# Tuning an antibody Fv against a rhodanese-related sulfurtransferase

The starting design was an antibody Fv that sat on a Cyclobacteriaceae rhodanese-related sulfurtransferase. Its light chain (LC) covered target F75 and the helix carrying K101, P105 and K109, while CDR-H3 of its heavy chain (HC) reached target Q30, A108 and E112. All structures and binding effects here, however plausible, were computed rather than measured.

Target: MKNIFNNFSKAILLAFVFTFTLQINNASAQEEVKALTPDKFEKATKKSKKAVILDIRTPEEVADGHIEGAEFADFLGDDFEKEISTLDKKKTYYVYCRSAKRTIPATAKMKEMGFKKVFMLEGGLNNWIESGKSVIKPE

Starting Fv: VH: EVQLVESGPSLVKPSQTLSLTCSVTGDSVTNVYSNWIRKFPGNKLEFMGYISPSGSTYYKPSLKSRISITRDTSKNQYFLQLNSVTAEDTATYYCARPHPLYNSPNGPWHYWGQGTSVTVSS VL: DIQMTQTTSSLSASLGDGITISCRASQDVDVYLNWYQQKPDGTVKLLIYYIKFLASGVPSRFSGSGSGTDYSLTISNLEQEDIATYFCQQQYSEPPTFGGGTKLEIK

This is the structural model for those sequences.
């Protein structure tokens, strides 16, 4: 009986979150940007030439190491929105920062600007490194 | 277009309970964090608390013993109840909420009601 | 709680001037810094969010900058409608907190 109520409550909570995303679809597709684990992020970006890895960290952070093949647009820079506006919005973007804190507002802004497919790296570059994934340094 | 309107009494006696309603139009109260914020005489702003999309609540610790935030999803309203008020609770009370794309706890709040002035006096 | 400090409580400036309002956090708040405008009639609106995004309807003469603990709101080409009190607000940790406000007057 309590397990039935707990399962029903968890199903309602999951359905609420799932219904929330479906309600956004009914109300103009205003859904949260999905976070991918490092494994899923790596797999998705290696399988498609249309995948764009976007590092939104500062130049100083990038100098300490970044994901190979990343393009750059400093979220804290004066020209972030201008730089993003020049990108091909039909491509799929895999966006990361150090801990994912900047990617939340950045990817929301990209969706608002009309980018079709945007994903973020769960836990940012910190999680990438902790998961044993490699980084490179710019020349 | 999302709109928020506060309603309730403008005068409350000390030791009584202040009860305010926020009426929301243009979006569901279950889609985003629903917040209460107040402005004291002297223009100091204070976040009071929120009710989340799932119905979980958070209250500023200094208010936690006296505050309750609830909602009625069928009326698309949420409520503030503040118990045992004193003159220090005299303020303009605002309801506020984020845009759905920026739905996170603690702000930003893209939509505000116009505010309702509440005086606590004998 | 994270303390937000606006050391300038009031400013006076002329129409057409540029001004900068400063905000300091007691610890790093990352990008979780917002600005609100309170008009003399008591209405409050979001002006800038996540340091630099302009809220809907906010003119481009408003801009935000900063990082870490130090943030600024800049208003160029001041207009009469800019008479207001400006508040910074951190959303980094609970409870969210506001600066003490900077009141702008046009002389």
């Amino acid at each position: 009986m309590k397990n039935i109520f707990n399962n029903f409550s968890k199903a309602i909570l999951l359905a609420f979150v799932f219904t929330f995303t479906l309600q956004i679809n009914n109300a103009s597709a205003q859904e949260e940007v999905k976070a991918l684990t490092p494994d899923k992020f790596e797999k998705a970006t290696k399988k498609s030439k249309k995948a764009v890895i976007l590092d939104i960290r500062t130049p100083e952070e990038v100098a300490d190491g970044h994901i190979e093949g990343a393009e750059f647009a400093d979220f804290l820079g004066d020209d972030f929105e201008k730089e993003i506006s020049t990108l091909d919005k039909k491509k799929t973007y895999y966006v990361y920062c150090r801990s994912a804190k900047r990617t939340i507002p950045a990817t929301a802004k990209m969706k608002e600007m009309g980018f079709k497919k945007v994903f973020m790296l769960e836990g940012g570059l910190n999680n990438w490194i902790e998961s044993g994934k490699s980084v490179i340094k710019p020349e | 277009e999302v709109q928020l309107v506060e309603s309730g009494p403008s005068l409350v006696k000390p030791s009584q309970t202040l009860s305010l309603t926020c009426s929301v139009t243009g979006d569901s109260v279950t889609n985003v964090y629903s917040n209460w914020i107040r402005k004291f005489p002297g223009n100091k702003l204070e976040f009071m608390g929120y009710i989340s999309p799932s119905g979980s609540t958070y209250y500023k610790p200094s208010l936690k013993s006296r505050i309750s935030i609830t909602r009625d999803t069928s009326k698309n309203q949420y409520f503030l109840q503040l118990n045992s008020v004193t003159a220090e609770d005299t303020a303009t009370y605002y309801c506020a909420r984020p845009h759905p794309l920026y739905n996170s706890p603690n702000g930003p709040w893209h939509y505000w009601g116009q505010g309702t002035s509440v005086t606590v006096s004998s | 709680d994270i303390q937000m400090t606006q050391t300038t409580s009031s400013l006076s400036a002329s129409l057409g001037d540029g001004i900068t309002i400063s905000c300091r956090a007691s610890q790093d708040v990352d990008v979780y810094l917002n600005w609100y405008q309170q008009k003399p009639d008591g209405t409050v609106k979001l002006l800038i969010y996540y340091i630099k995004f302009l809220a809907s309807g906010v003119p481009s003469r408003f801009s935000g900058s900063g990082s870490g603990t130090d943030y600024s709101l800049t208003i160029s080409n001041l207009e009469q409608e800019d008479i207001a009190t400006y508040f910074c607000q951190q959303q980094y940790s609970e409870p969210p907190t506001f600066g003490g406000g900077t009141k702008l007057e046009i002389k």

Numbering is sequential along each chain. Each step modified the template, meaning the best design so far.

## CDR-L2 and CDR-H1

The first step was LC F53I, at a ring that lay against target F75, E81, P105 and K109. Due to this substitution, the predicted interaction was severely undermined. No reliable pose emerged, perhaps because isoleucine could not span the same surface.

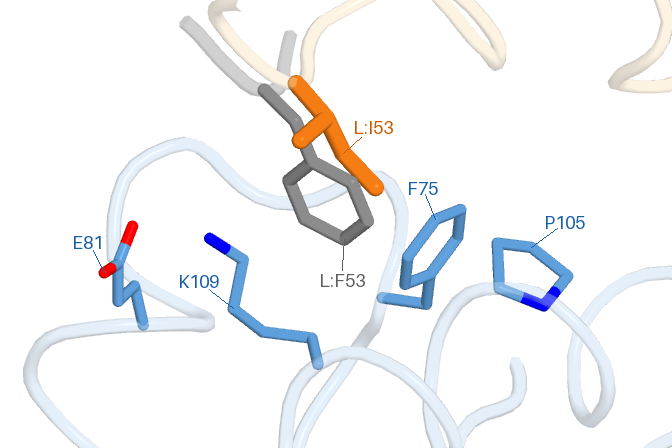
LC F53I near target F75, E81, P105 and K109, with the old side chain gray, the new one orange and target residues blue. In every panel, a dashed line is a polar contact in that particular model; only those that persist from model to model count as bonds in the text.

HC N31M replaced an asparagine with no stable target contact. With it, the binder likely ranked alongside the template. Methionine found no steady partner either.

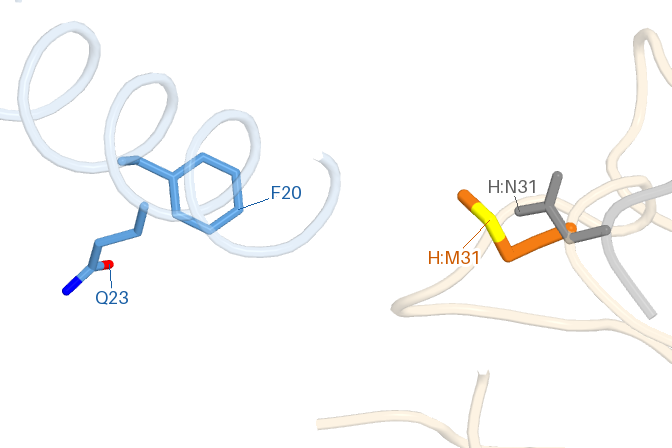
HC N31M with target F20 and Q23.

LC K52D changed a lysine hydrogen-bonded to the backbone of target F75 and G77. The mutant was expected to bind far less avidly than the template. It could not be placed with confidence. Aspartate's negative charge may have suited neither backbone carbonyls nor nearby target D78.

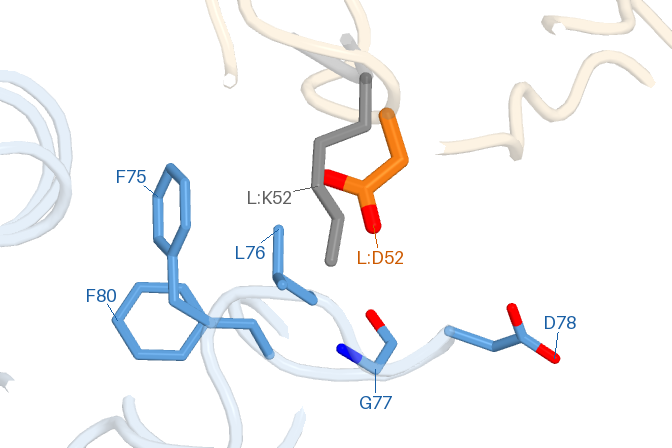
LC K52D near target F75, G77 and D78.

## CDR-H3 and the light-chain loops

Next came HC Y102L + LC Y32F. HC Y102 touched target A108 and hydrogen-bonded to E112, while LC Y32 leaned on target K101 and bonded to its backbone. The pair badly weakened the modelled interaction. No dependable pose remained, and this step alone could not apportion the blame.

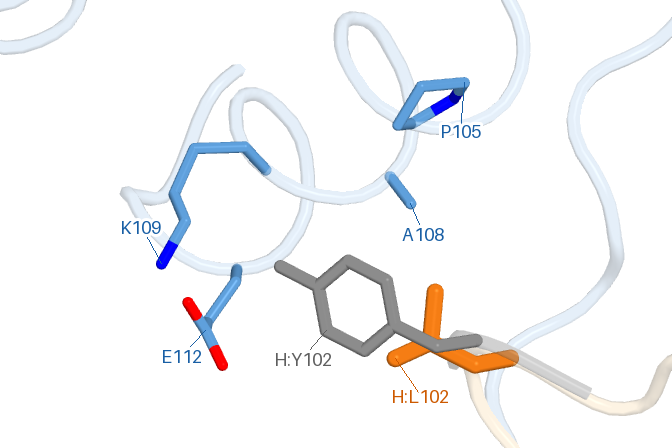
HC Y102L near target A108 and E112.

LC V31F enlarged a valine resting on target F75. The variant was predicted to rank level with the template. The ring reached target F75, L76, K101, R102 and P105, but the pose shifted. LC Y32 and Y92 lost their hydrogen bonds to target K101, and LC F53 left target P105, so gains and losses probably cancelled.

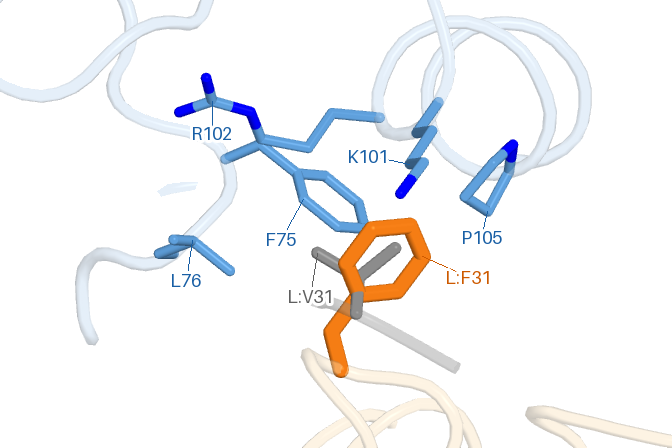
LC V31F with target F75, L76, K101, R102 and P105.

LC K52V revisited the lysine bonded to the target backbone at F75 and G77. This mutant was expected to bind more avidly, and it became the template. Valine packed against target F75 in a shifted pose. LC D30 gained a salt bridge to target K101 and HC Y102 reached target K109, while LC Y32 and Y92 lost their bonds to target K101. A small hydrophobe apparently served this aromatic patch better than lysine's hydrogen bonds had.

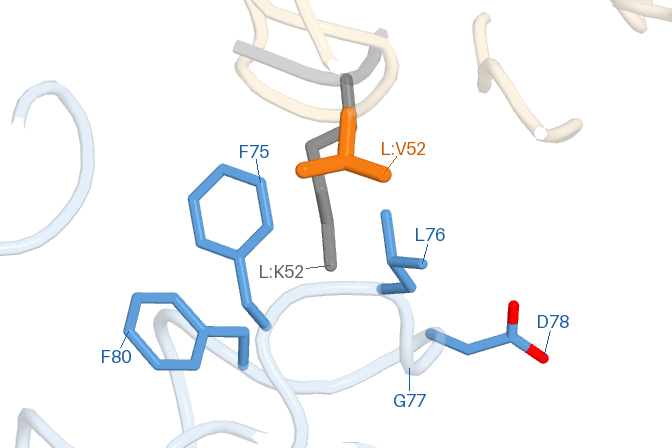
LC K52V near target F75, L76 and G77.

LC V31Y + LC V52M replaced two valines touching target F75, the first also touching R102. Together they sharply undercut the computed interaction, leaving no trustworthy pose. Two larger side chains may have crowded the patch, though neither was tested alone.

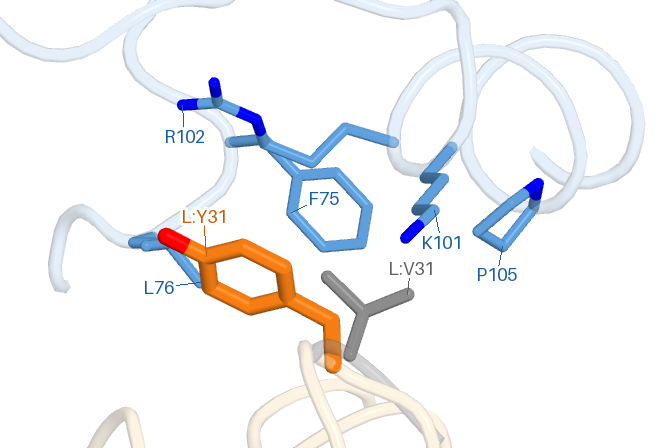
LC V31Y laid onto the earlier design's pose, near target F75 and R102.

HC Y102A + LC Y32E removed two rings. HC Y102 lay on target A108 and K109, bonding to the K109 backbone and to E112, while LC Y32 only grazed target K101. The binder likely ranked far below the template, and it found no convincing pose. Lost packing along the helix was a plausible cause, but so was the added charge.

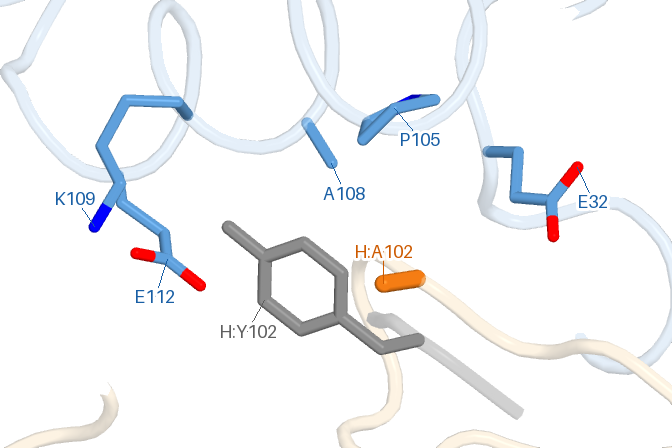
HC Y102A near target A108, K109 and E112.

LC F53W enlarged the ring now contacting target F75, F80, E81, P105 and K109. The mutant was predicted to bind much less avidly than the template. Tryptophan traded target E81 for A106, and the pose moved. LC Y32 regained its bond to target K101 and LC Y50 reached target F75, but LC V52 left that ring and HC Y102 lost its backbone bond. Since isoleucine also fared badly, the site seemed to favor phenylalanine's size and shape.

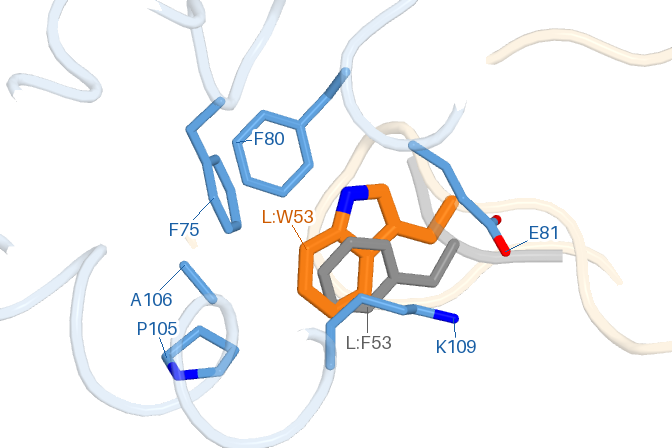
LC F53W with target F75, F80, E81, P105, A106 and K109.

## The heavy-chain side of the interface

HC L101H swapped a leucine lying against target E112. It left the predicted interaction essentially undisturbed. Histidine kept that contact, and in a shifted pose HC Y102 gained packing on target E112 but lost its bond to the target K109 backbone, apparently an even trade.

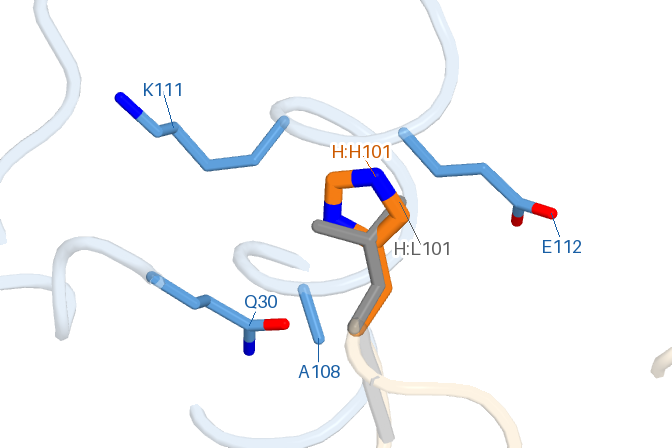
HC L101H near target E112, with the old binder laid onto the new pose.

HC L101F + LC L33F changed that same leucine and another with no steady target contact. With both, the binder likely ranked above the template, which it replaced. HC F101 covered target K111 and E112, while HC Y102 gained a hydrogen bond to target K109 and packing on E112. The broader ring may have suited the aliphatic stems of these charged residues. LC F33 still made no stable contact, but an indirect contribution could not be excluded.

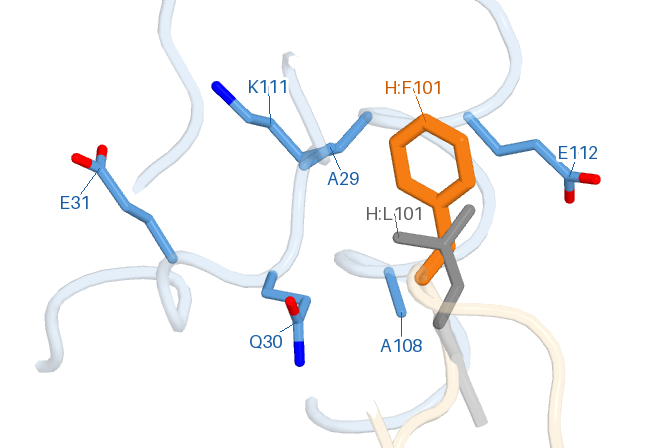
HC L101F near target K111 and E112.

HC N31S shortened an asparagine that now brushed target S28. The mutant was expected to bind about as well as the template. Serine made no lasting contact, suggesting that little had depended on that touch.

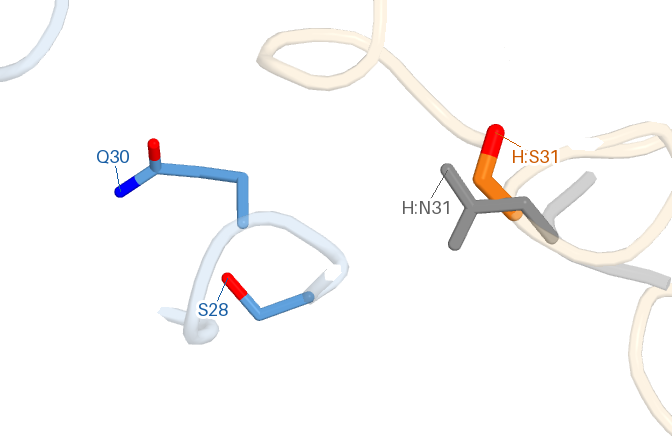
HC N31S with target S28 and Q30.

HC Y102F removed the hydroxyl from a residue that touched target A108, K109 and E112 and hydrogen-bonded to the last two. The modelled interaction was about as strong as before. Phenylalanine kept the packing without the bonds, so the ring seemed to matter most.

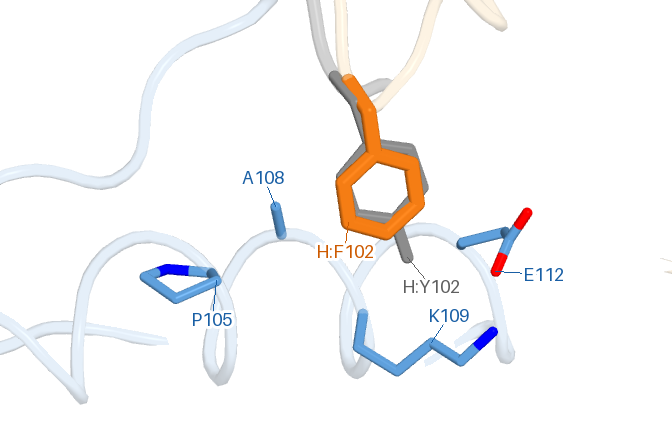
HC Y102F near target A108, K109 and E112.

## Along the target K101–E112 helix

HC Y102L + LC D30T changed that tyrosine, still in the template, and an aspartate resting against target K101. The variant was predicted to fall far below the template. No credible pose formed. Every variant lacking a ring at HC 102 had behaved this way, although each carried a second substitution.

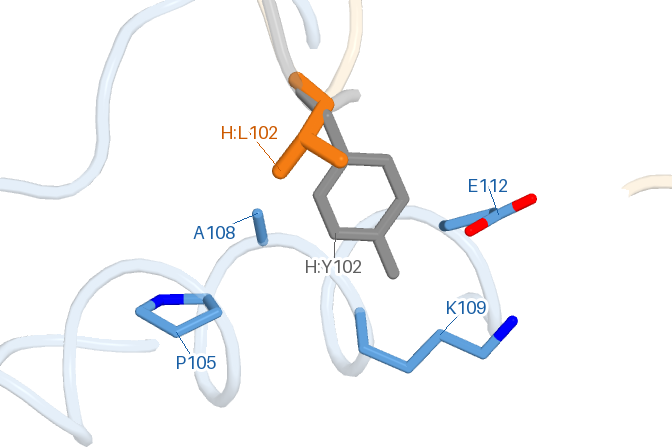
HC Y102L near target P105, A108, K109 and E112.

LC Y32F altered a tyrosine that only skimmed target K101 and I104. The mutant was expected to bind more avidly, and it became the template. Phenylalanine packed against both residues, perhaps settling closer without the hydroxyl. This also pointed to HC Y102L as the liability in their earlier pairing, albeit on a different template.

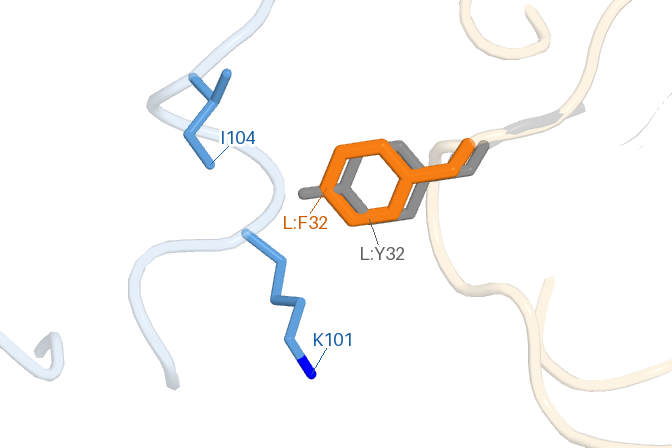
LC Y32F with target K101 and I104.

## What the target wants

The best design carried HC L101F + LC Y32F + LC L33F + LC K52V. It had a confident modelled interface and was predicted to bind far better than the start.

Final Fv: VH: EVQLVESGPSLVKPSQTLSLTCSVTGDSVTNVYSNWIRKFPGNKLEFMGYISPSGSTYYKPSLKSRISITRDTSKNQYFLQLNSVTAEDTATYYCARPHPFYNSPNGPWHYWGQGTSVTVSS VL: DIQMTQTTSSLSASLGDGITISCRASQDVDVFFNWYQQKPDGTVKLLIYYIVFLASGVPSRFSGSGSGTDYSLTISNLEQEDIATYFCQQQYSEPPTFGGGTKLEIK

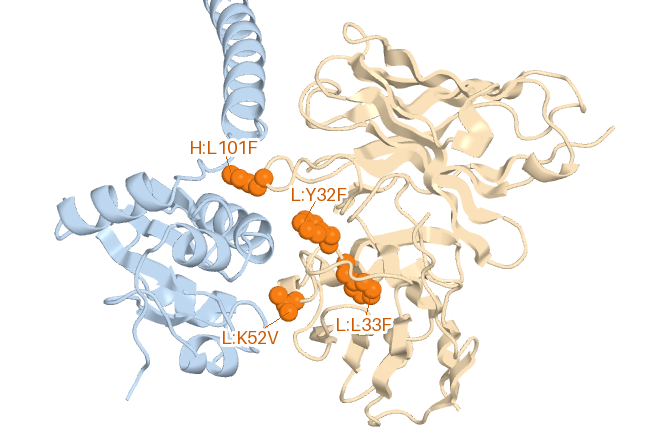
The final complex, with the target pale blue, the binder pale orange and side chains differing from the start as orange spheres.

The predictions favored hydrophobic packing of the right size over preserving every hydrogen bond. Around target F75, that meant phenylalanine at LC 53 and a compact valine at LC 52, with nothing gained by enlarging LC V31. Along the helix, they favored phenylalanine at LC 32 against target K101 and I104, and tyrosine or phenylalanine at HC 102 against target A108, K109 and E112. Phenylalanine at HC 101 looked useful, though it was only tested with LC L33F. HC 31 tolerated both replacements tried, although its asparagine bonded to the backbone of target A27 and A29 in the final model.

The predictions argued against isoleucine or tryptophan at LC 53, aspartate at LC 52, enlarging LC 31 and 52 together and, less certainly, losing the ring at HC 102.